The target is the Thoeris protein ThsB TIR-like domain-containing protein from Actinomycetes.

Target sequence: MTYYSEEFFRRRAGSLTASAAASQLRTASKSATGSFDVFLSHSIRDARVILGVRDWLVAQNLRVYVDWIDDPELDRNAVSEATADRLRKRMQCSRRLIYATSRAARQSRWMPWELGYFDGLHDGERVAVMPLESPDSSAFVGEEYLGLYKLIEQVEADGRLRPYAVLPKGTRAEPLRSFIEGANEFVGLMTR

Starting binder sequence: SEEEILEEFVEKLKNAKNEKEIFEVYRDFVREVFKSGDSKKATKLADEMAEYAQDAEERLEKEQ

Co-folded model of the target and the binder:
């Protein structure tokens, strides 16, 4: 099992033109009645990485919320009651939360309450952390409370690496689509 | 009452020793208020608790 990397997603974003990427993202966001399959929480500073993650999820036919794309008027640097209320409403209308993070993103102030709110509202079973490797570190080290949640990793299935949500302690996992749909298609992992 | 629940969890925040404990108190509070209350009122209480949790994190950062 291996984590995805920032470079993987940065390259994906690099293959998009600004016009085409913006059109695809707006169309996917506006195709629903304000509901989302994934609230994409993140603390990644490089916007290209997050564009890549979102595009990757959208290519799997998922509706994805990203605050600076779907609500560009929000100021995440200036905490206001209106900003927090908007984000909470988006989380209420989302089936799952995925938190994309890397070692460089440790200082995000918004992540703790987004995870706690979503977990408290919907249950921690609907939360997954997506650790991203970066050039500065080959190993993910995050805040201790991230260990409460599933981890999105690449797992070998049928001779290919495929995205899985691996349960805490690492002995069971489900395909990413099963996680999103709530299908509970868990499989046992041998030893890690 | 919901006000009594809020006061109980604010006290738990005062006793929290690290960021993980603050996170767990906040999450547990959100779960509690959405379980037993009006969704609109629960959202307002969750917003209020988030402010207390952020204050607690800021105080712990200054102490370290």
């Amino acid at each position: 099992m291996t984590y995805y990397s920032e470079e993987f997603f940065r390259r994906r974003a690099g293959s998009l033109t600004a016009s085409a990427a913006a059109s695809q993202l707006r169309t996917a966001s506006k195709s629903a009645t304000g509901s989302f399959d994934v609230f994409l929480s993140h603390s990644i500073r490089d916007a290209r990485v997050i564009l890549g993650v979102r595009d990757w999820l959208v290519a799997q036919n998922l509706r994805v919320y990203v605050d600076w794309i779907d609500d560009p008027e929000l100021d995440r640097n200036a905490v206001s009651e209106a900003t927090a209320d908007r984000l909470r409403k988006r989380m209420q209308c989302s089936r799952r939360l995925i938190y994309a993070t890397s070692r460089a993103a440790r200082q995000s102030r918004w992540m703790p309450w987004e995870l706690g709110y979503f977990d408290g509202l919907h249950d921690g079973e609907r939360v997954a952390v997506m650790p991203l490797e970066s050039p500065d570190s080959s190993a993910f080290v995050g805040e201790e409370y991230l260990g409460l949640y599933k981890l999105i990793e690449q797992v070998e299935a049928d001779g290919r690496l495929r995205p899985y949500a691996v349960l805490p302690k690492g002995t069971r996992a489900e395909p990413l689509r099963s996680f999103i749909e709530g299908a509970n298609e868990f499989v046992g992992l041998m030893t890690r | 009452s919901e006000e009594e629940i809020l006061e109980e969890f604010v006290e738990k925040l005062k006793n929290a020793k690290n960021e993980k404990e603050i996170f767990e108190v906040y999450r547990d509070f959100v779960r509690e208020v959405f379980k037993s209350g009006d969704s609109k009122k629960a959202t307002k209480l969750a917003d209020e608790m988030a402010e207390y949790a952020q204050d607690a994190e800021e105080r712990l950062e200054k102490e370290q």

All structures and changes in binding described here are computational predictions, and none has been confirmed by measurement.

## Round 1: positions 26 and 50

Tyr26→Leu and Ala50→Ile are modeled together and appear to impair binding, so the starting design remains the reference. Tyr26, on binder helix 2, rests against the target's Trp113, Gly116 and Tyr117, while Ala50, on helix 3, has no stable contact. The variant cannot be placed reliably; lost aromatic surface or added bulk could be responsible.

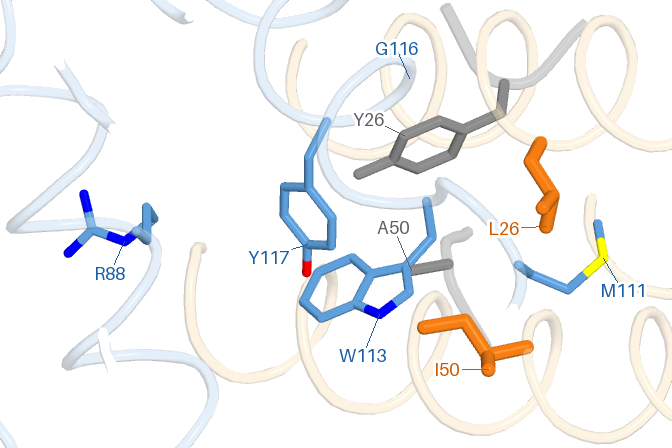
Tyr26→Leu and Ala50→Ile near target Trp113, Gly116 and Tyr117, with old side chains gray, new ones orange and target residues blue. These views use one predicted model apiece and draw its polar contacts as dashes; the text follows the consensus of the predictions, so the two can differ.

## Round 2: position 27

Given Arg27→Asn, the variant is expected to bind less well than the reference. Arg27 lies against the target's Gly116 and forms a salt bridge with Asp119. Asparagine is shorter and uncharged, which may explain why no dependable binding mode emerges.

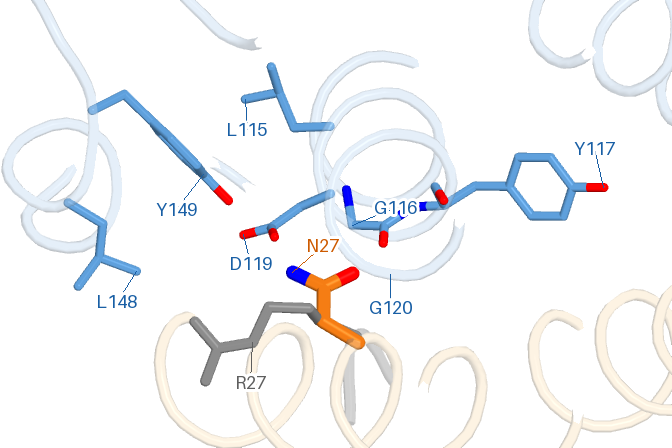
Arg27→Asn, superposed on the earlier design's pose, near target Gly116 and Asp119.

## Round 3: positions 34, 54 and 61

With Phe34→His, Gln54→Met and Glu61→Lys, the predicted interaction gains greatly in strength, and this variant becomes the reference. His34 preserves the packing against target Tyr117 and Leu121 and adds a hydrogen bond to Tyr117. Whereas Gln54 only grazes target Arg109, the flexible, nonpolar Met54 lies against Arg109, Trp110 and Trp113. Binder Ala53 also meets Trp113. Position 61 has no stable contact either way, so the other two mutations are the likelier contributors.

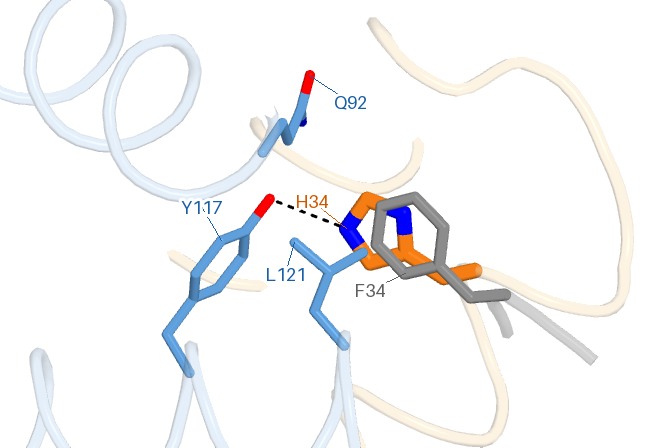
Phe34→His beside target Gln92, Tyr117 and Leu121.

## Round 4: position 46

The Ala46→Glu variant loses much of its predicted affinity. Glu46 still touches target Tyr117 and adds a salt bridge with Arg88, but binder His34 loses its hydrogen bond, and Ala50 and Ala53 lose contact with target Trp113. The larger side chain probably disturbs a close fit worth more than the new charge pair.

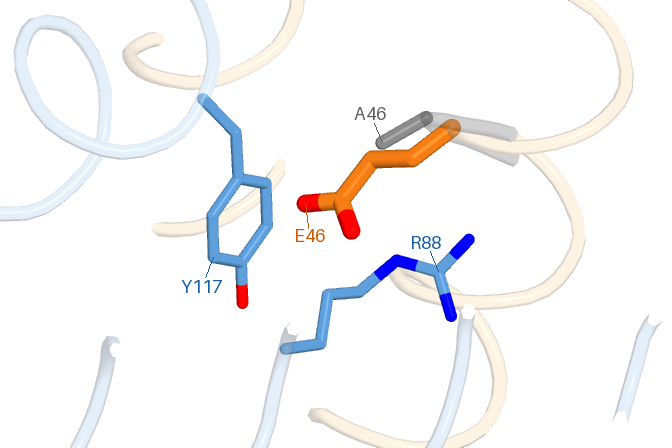
Ala46→Glu beside target Arg88 and Tyr117.

## Round 5: positions 24 and 30

Glu24→Trp with Val30→Ile is expected to weaken binding. Position 24 only brushes target Leu148 in either form, and Ile30 keeps valine's contacts with Tyr117 and Gly120. Binder Lys20, Phe23 and Arg27 each lose a contact, suggesting that the added bulk displaces helix 2.

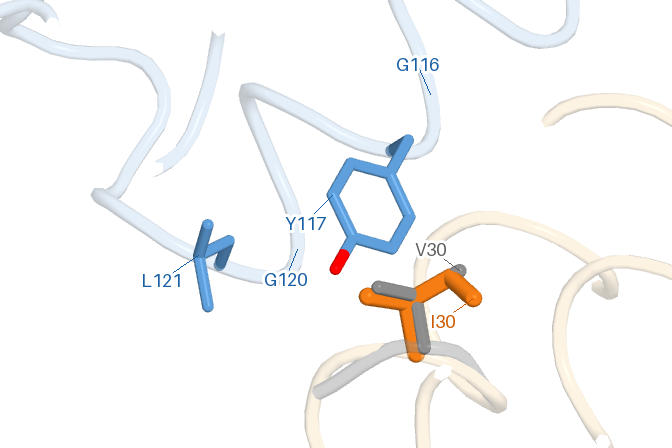
Val30→Ile beside target Tyr117 and Gly120.

## Round 6: positions 47, 53 and 57

Modeled together, Asp47→Glu, Ala53→Val and Glu57→Val appear to impair binding severely. In the reference, Asp47 pairs with the target's Arg88, and Ala53 and Glu57 contact its Trp113. The variant has no reliable placement. A lengthened acid or branched valines could spoil the fit, but their effects cannot be separated.

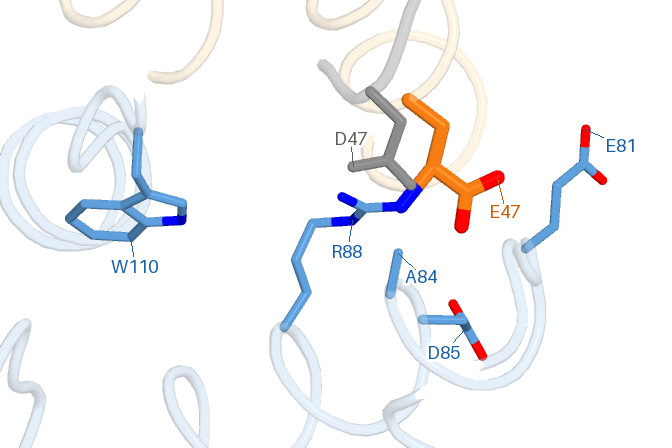
Asp47→Glu near target Glu81, Asp85 and Arg88.

## Round 7: position 53

Given Ala53→Asp alone, predicted binding falls far short of the reference. Alanine's methyl group sits against the indole ring of target Trp113, where a carboxylate would probably shed water without finding a compensating charge. No well-defined complex emerges.

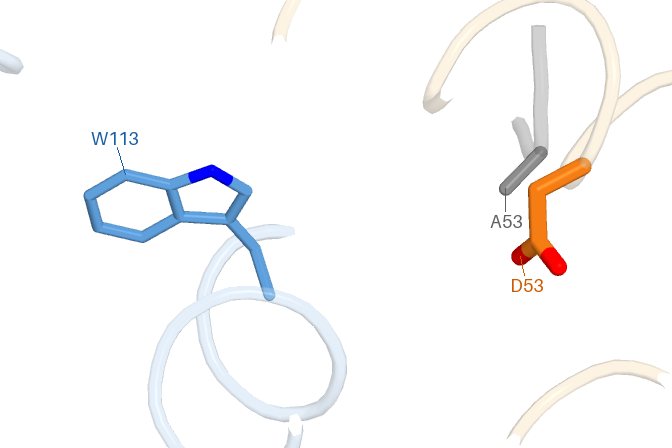
Ala53→Asp near target Trp113.

## Round 8: positions 31 and 47

With Arg31→Met and Asp47→Arg, the modeled interaction weakens sharply and its geometry becomes uncertain. Arg31 covers target Gly120 and holds Asp119 through a salt bridge and a backbone hydrogen bond, polar links that methionine cannot supply. Arg47 meanwhile replaces the partner of target Arg88 with a like charge. Either change could be costly.

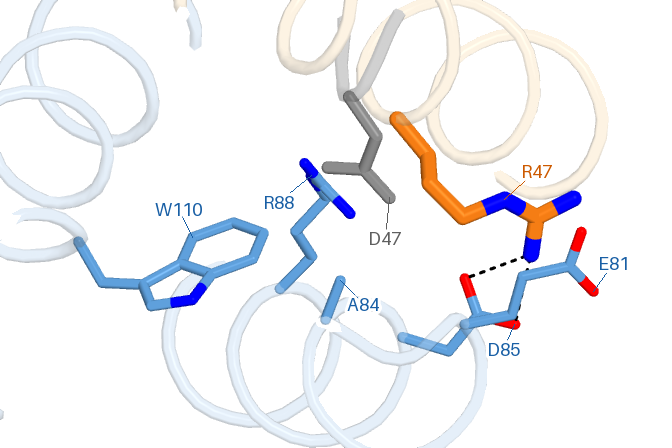
Asp47→Arg near target Glu81, Asp85 and Arg88.

## Round 9: positions 34, 43 and 47

The variant carrying His34→Ile, Thr43→Asp and Asp47→Tyr loses predicted affinity. Ile34 retains target Leu121 but leaves Tyr117. Asp43 keeps threonine's contacts with target Arg88 and Tyr117 and takes over the Arg88 salt bridge, while Tyr47 lies against Ser80, Glu81, Ala84 and Trp110. These gains apparently do not cover the losses, which include a bridge from binder Glu58 to target Arg109.

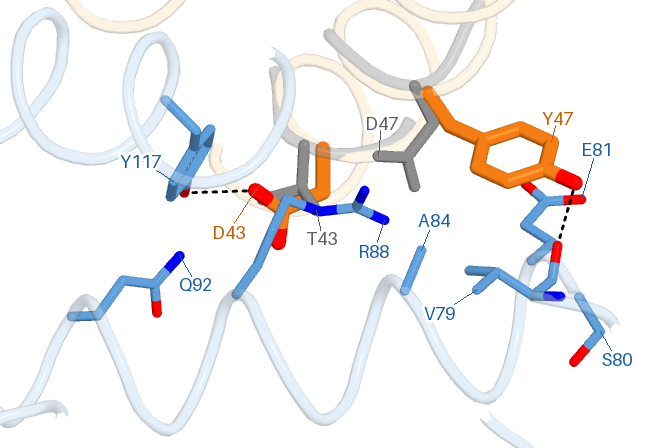
Thr43→Asp and Asp47→Tyr near target Glu81, Ala84, Arg88 and Tyr117.

## Round 10: position 20

Lys20→Leu is expected to improve binding and is carried into the reference. Both side chains contact the target's Glu144, Tyr145 and Leu148. Lysine makes no salt bridge here, so leucine plausibly covers this largely nonpolar patch without the cost of partly burying a charge.

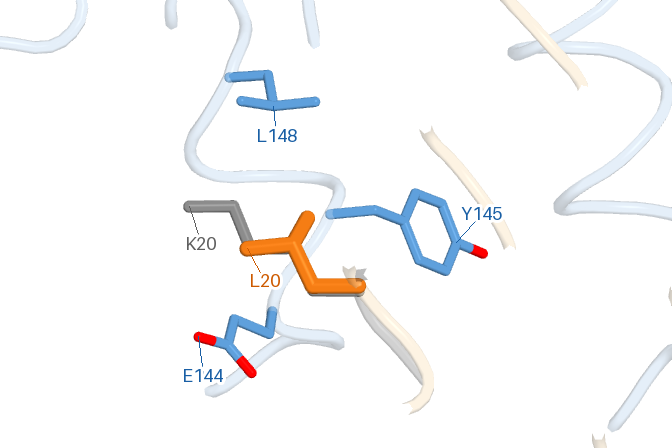
Lys20→Leu against target Glu144, Tyr145 and Leu148.

## Round 11: positions 43 and 58

In the model, Thr43→Arg and Glu58→Asp together enhance binding, and both join the reference. Arg43 gives up threonine's hydrogen bond to target Tyr117, keeps the contacts with Arg88 and Gln92, and reaches Asp85 to form a salt bridge, despite lying against the like-charged Lys89. Asp58 pairs with target Arg109, which Glu58 does not steadily engage in the preceding design, and binder Met54 gains a backbone hydrogen bond there. Both new charge pairs may contribute.

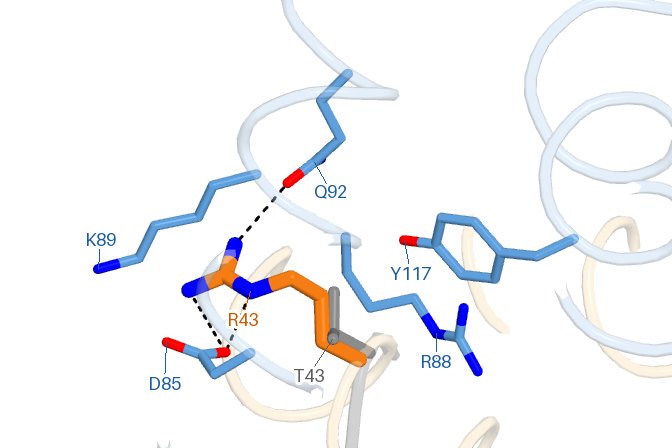
Thr43→Arg among target Asp85, Arg88, Lys89 and Gln92.

## Round 12: positions 47 and 50

Given Asp47→Arg and Ala50→Leu, binding is expected to fall below that of the reference. Arg47 touches target Glu81 but forfeits the Arg88 bridge, and binder Lys44 loses its own bridge to Glu81. Leu50 contacts only target Trp113, whereas alanine also meets Trp110. Both charge pairing and fit seem to suffer.

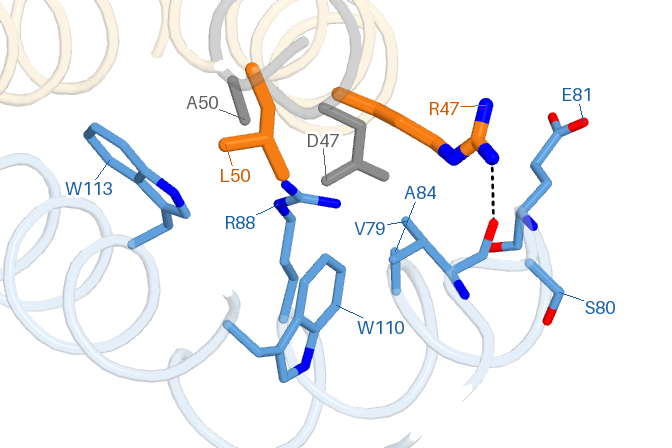
Asp47→Arg and Ala50→Leu near target Glu81, Arg88, Trp110 and Trp113.

## Round 13: position 53

With Ala53→Tyr, the predicted interaction loses a great deal of strength. Tyrosine contacts target Pro112 instead of Trp113, while binder Ile22, Lys44 and Ala50 each lose a contact. A new bridge from binder Glu57 to target Arg109 does not compensate. Together with the aspartate result, this suggests room for little more than a methyl group.

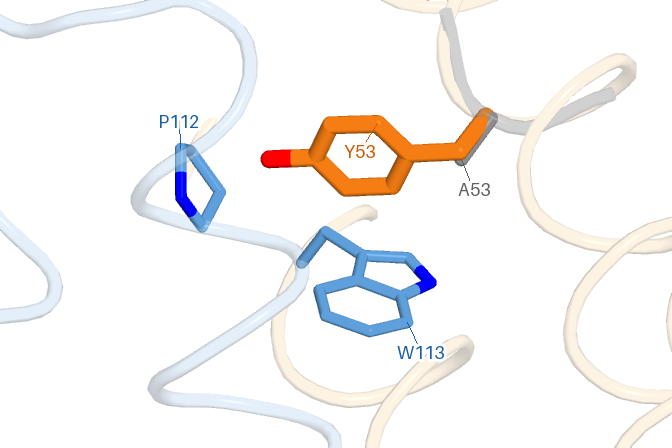
Ala53→Tyr beside target Pro112 and Trp113.

## Round 14: positions 43, 54 and 58

The variant combining Arg43→Ser, Met54→Gln and Asp58→Glu loses affinity in the prediction. Ser43 hydrogen-bonds to target Gln92 and Tyr117 but loses the Asp85 bridge. Gln54 keeps only target Trp113 of methionine's partners. Since Glu58 still pairs with target Arg109, positions 43 and 54 are the likelier causes.

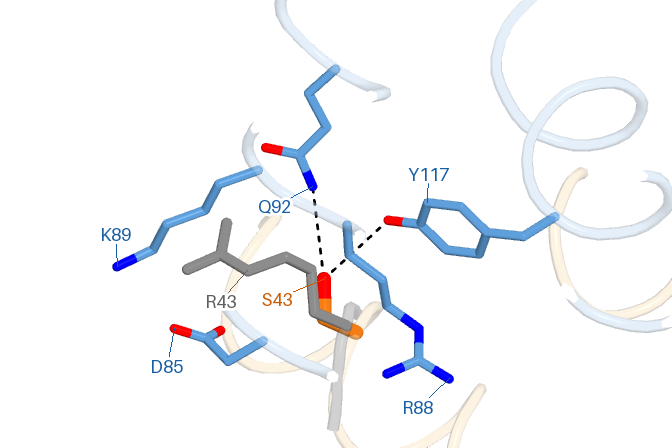
Arg43→Ser near target Asp85, Gln92 and Tyr117.

## Round 15: positions 22, 54 and 57

Ile22→Val, Met54→Glu and Glu57→Trp are together expected to leave binding about as it is, and the reference stands. Val22 largely withdraws from target Trp113, and Glu54 trades methionine's packing for a salt bridge with Arg109. Trp57 extends the contact with target Trp113 to Pro112 and Tyr145, perhaps offsetting the packing lost elsewhere.

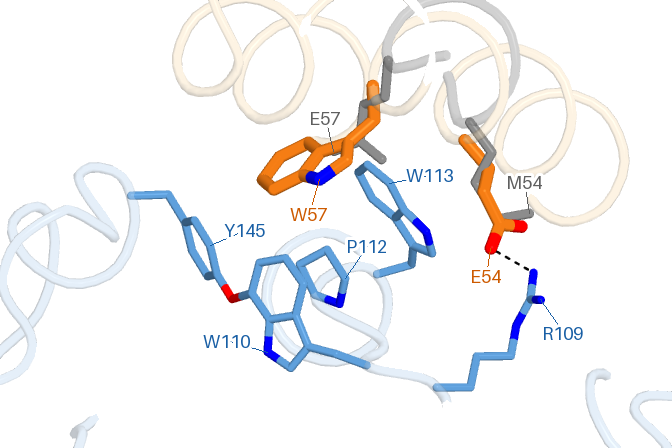
Met54→Glu and Glu57→Trp near target Arg109, Pro112, Trp113 and Tyr145.

## Round 16: position 34

Modeled alone, His34→Tyr appears to impair binding. Tyrosine keeps histidine's contacts with target Tyr117 and Leu121 and adds a hydrogen bond to Gln92. Binder Asp38 also engages Gln92, but Ser39 and Arg43 lose their bonds to it. The larger ring may rearrange a polar network that histidine leaves intact.

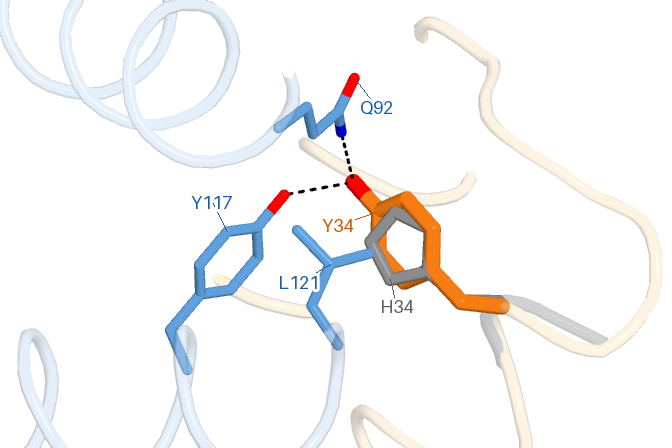
His34→Tyr beside target Gln92, Tyr117 and Leu121.

## The final design and the target's preferences

The best design is that of round 11, carrying Lys20→Leu, Phe34→His, Thr43→Arg, Gln54→Met, Glu58→Asp and Glu61→Lys. It is predicted to bind far better than the starting design, through a confidently modeled interface.

Final binder sequence: SEEEILEEFVEKLKNAKNELEIFEVYRDFVREVHKSGDSKKARKLADEMAEYAMDAEDRLKKEQ

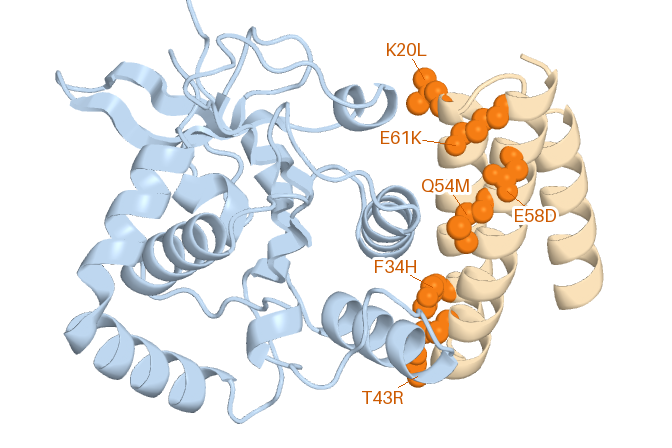
The final complex, with the target pale blue, the binder pale orange and side chains that differ from the start shown as orange spheres.

The predictions favor close, largely nonpolar packing along the target surface from Trp110 to Leu121 and the neighboring Tyr145 and Leu148. Binder helix 2 supplies leucine at 20, aromatic rings at 23 and 26, valine at 30 and a compact hydrogen-bonding histidine at 34. On helix 3, alanines suit positions 46, 53 and, less certainly, 50. Methionine suits 54, although glutamate is tolerated there in combination with Val22 and Trp57.

Around this core, the predictions favor complementary charges: binder Arg27 and Arg31 at target Asp119, Arg43 at Asp85, Lys44 at Glu81, Asp47 at Arg88 and Asp58 at Arg109. Much of this evidence comes from combined mutations, so individual contributions remain uncertain. The changes to avoid are added bulk or charge at 46 and 53, loss of the long basic side chain at 27, probably any replacement of Asp47, and new contacts that disrupt the existing fit.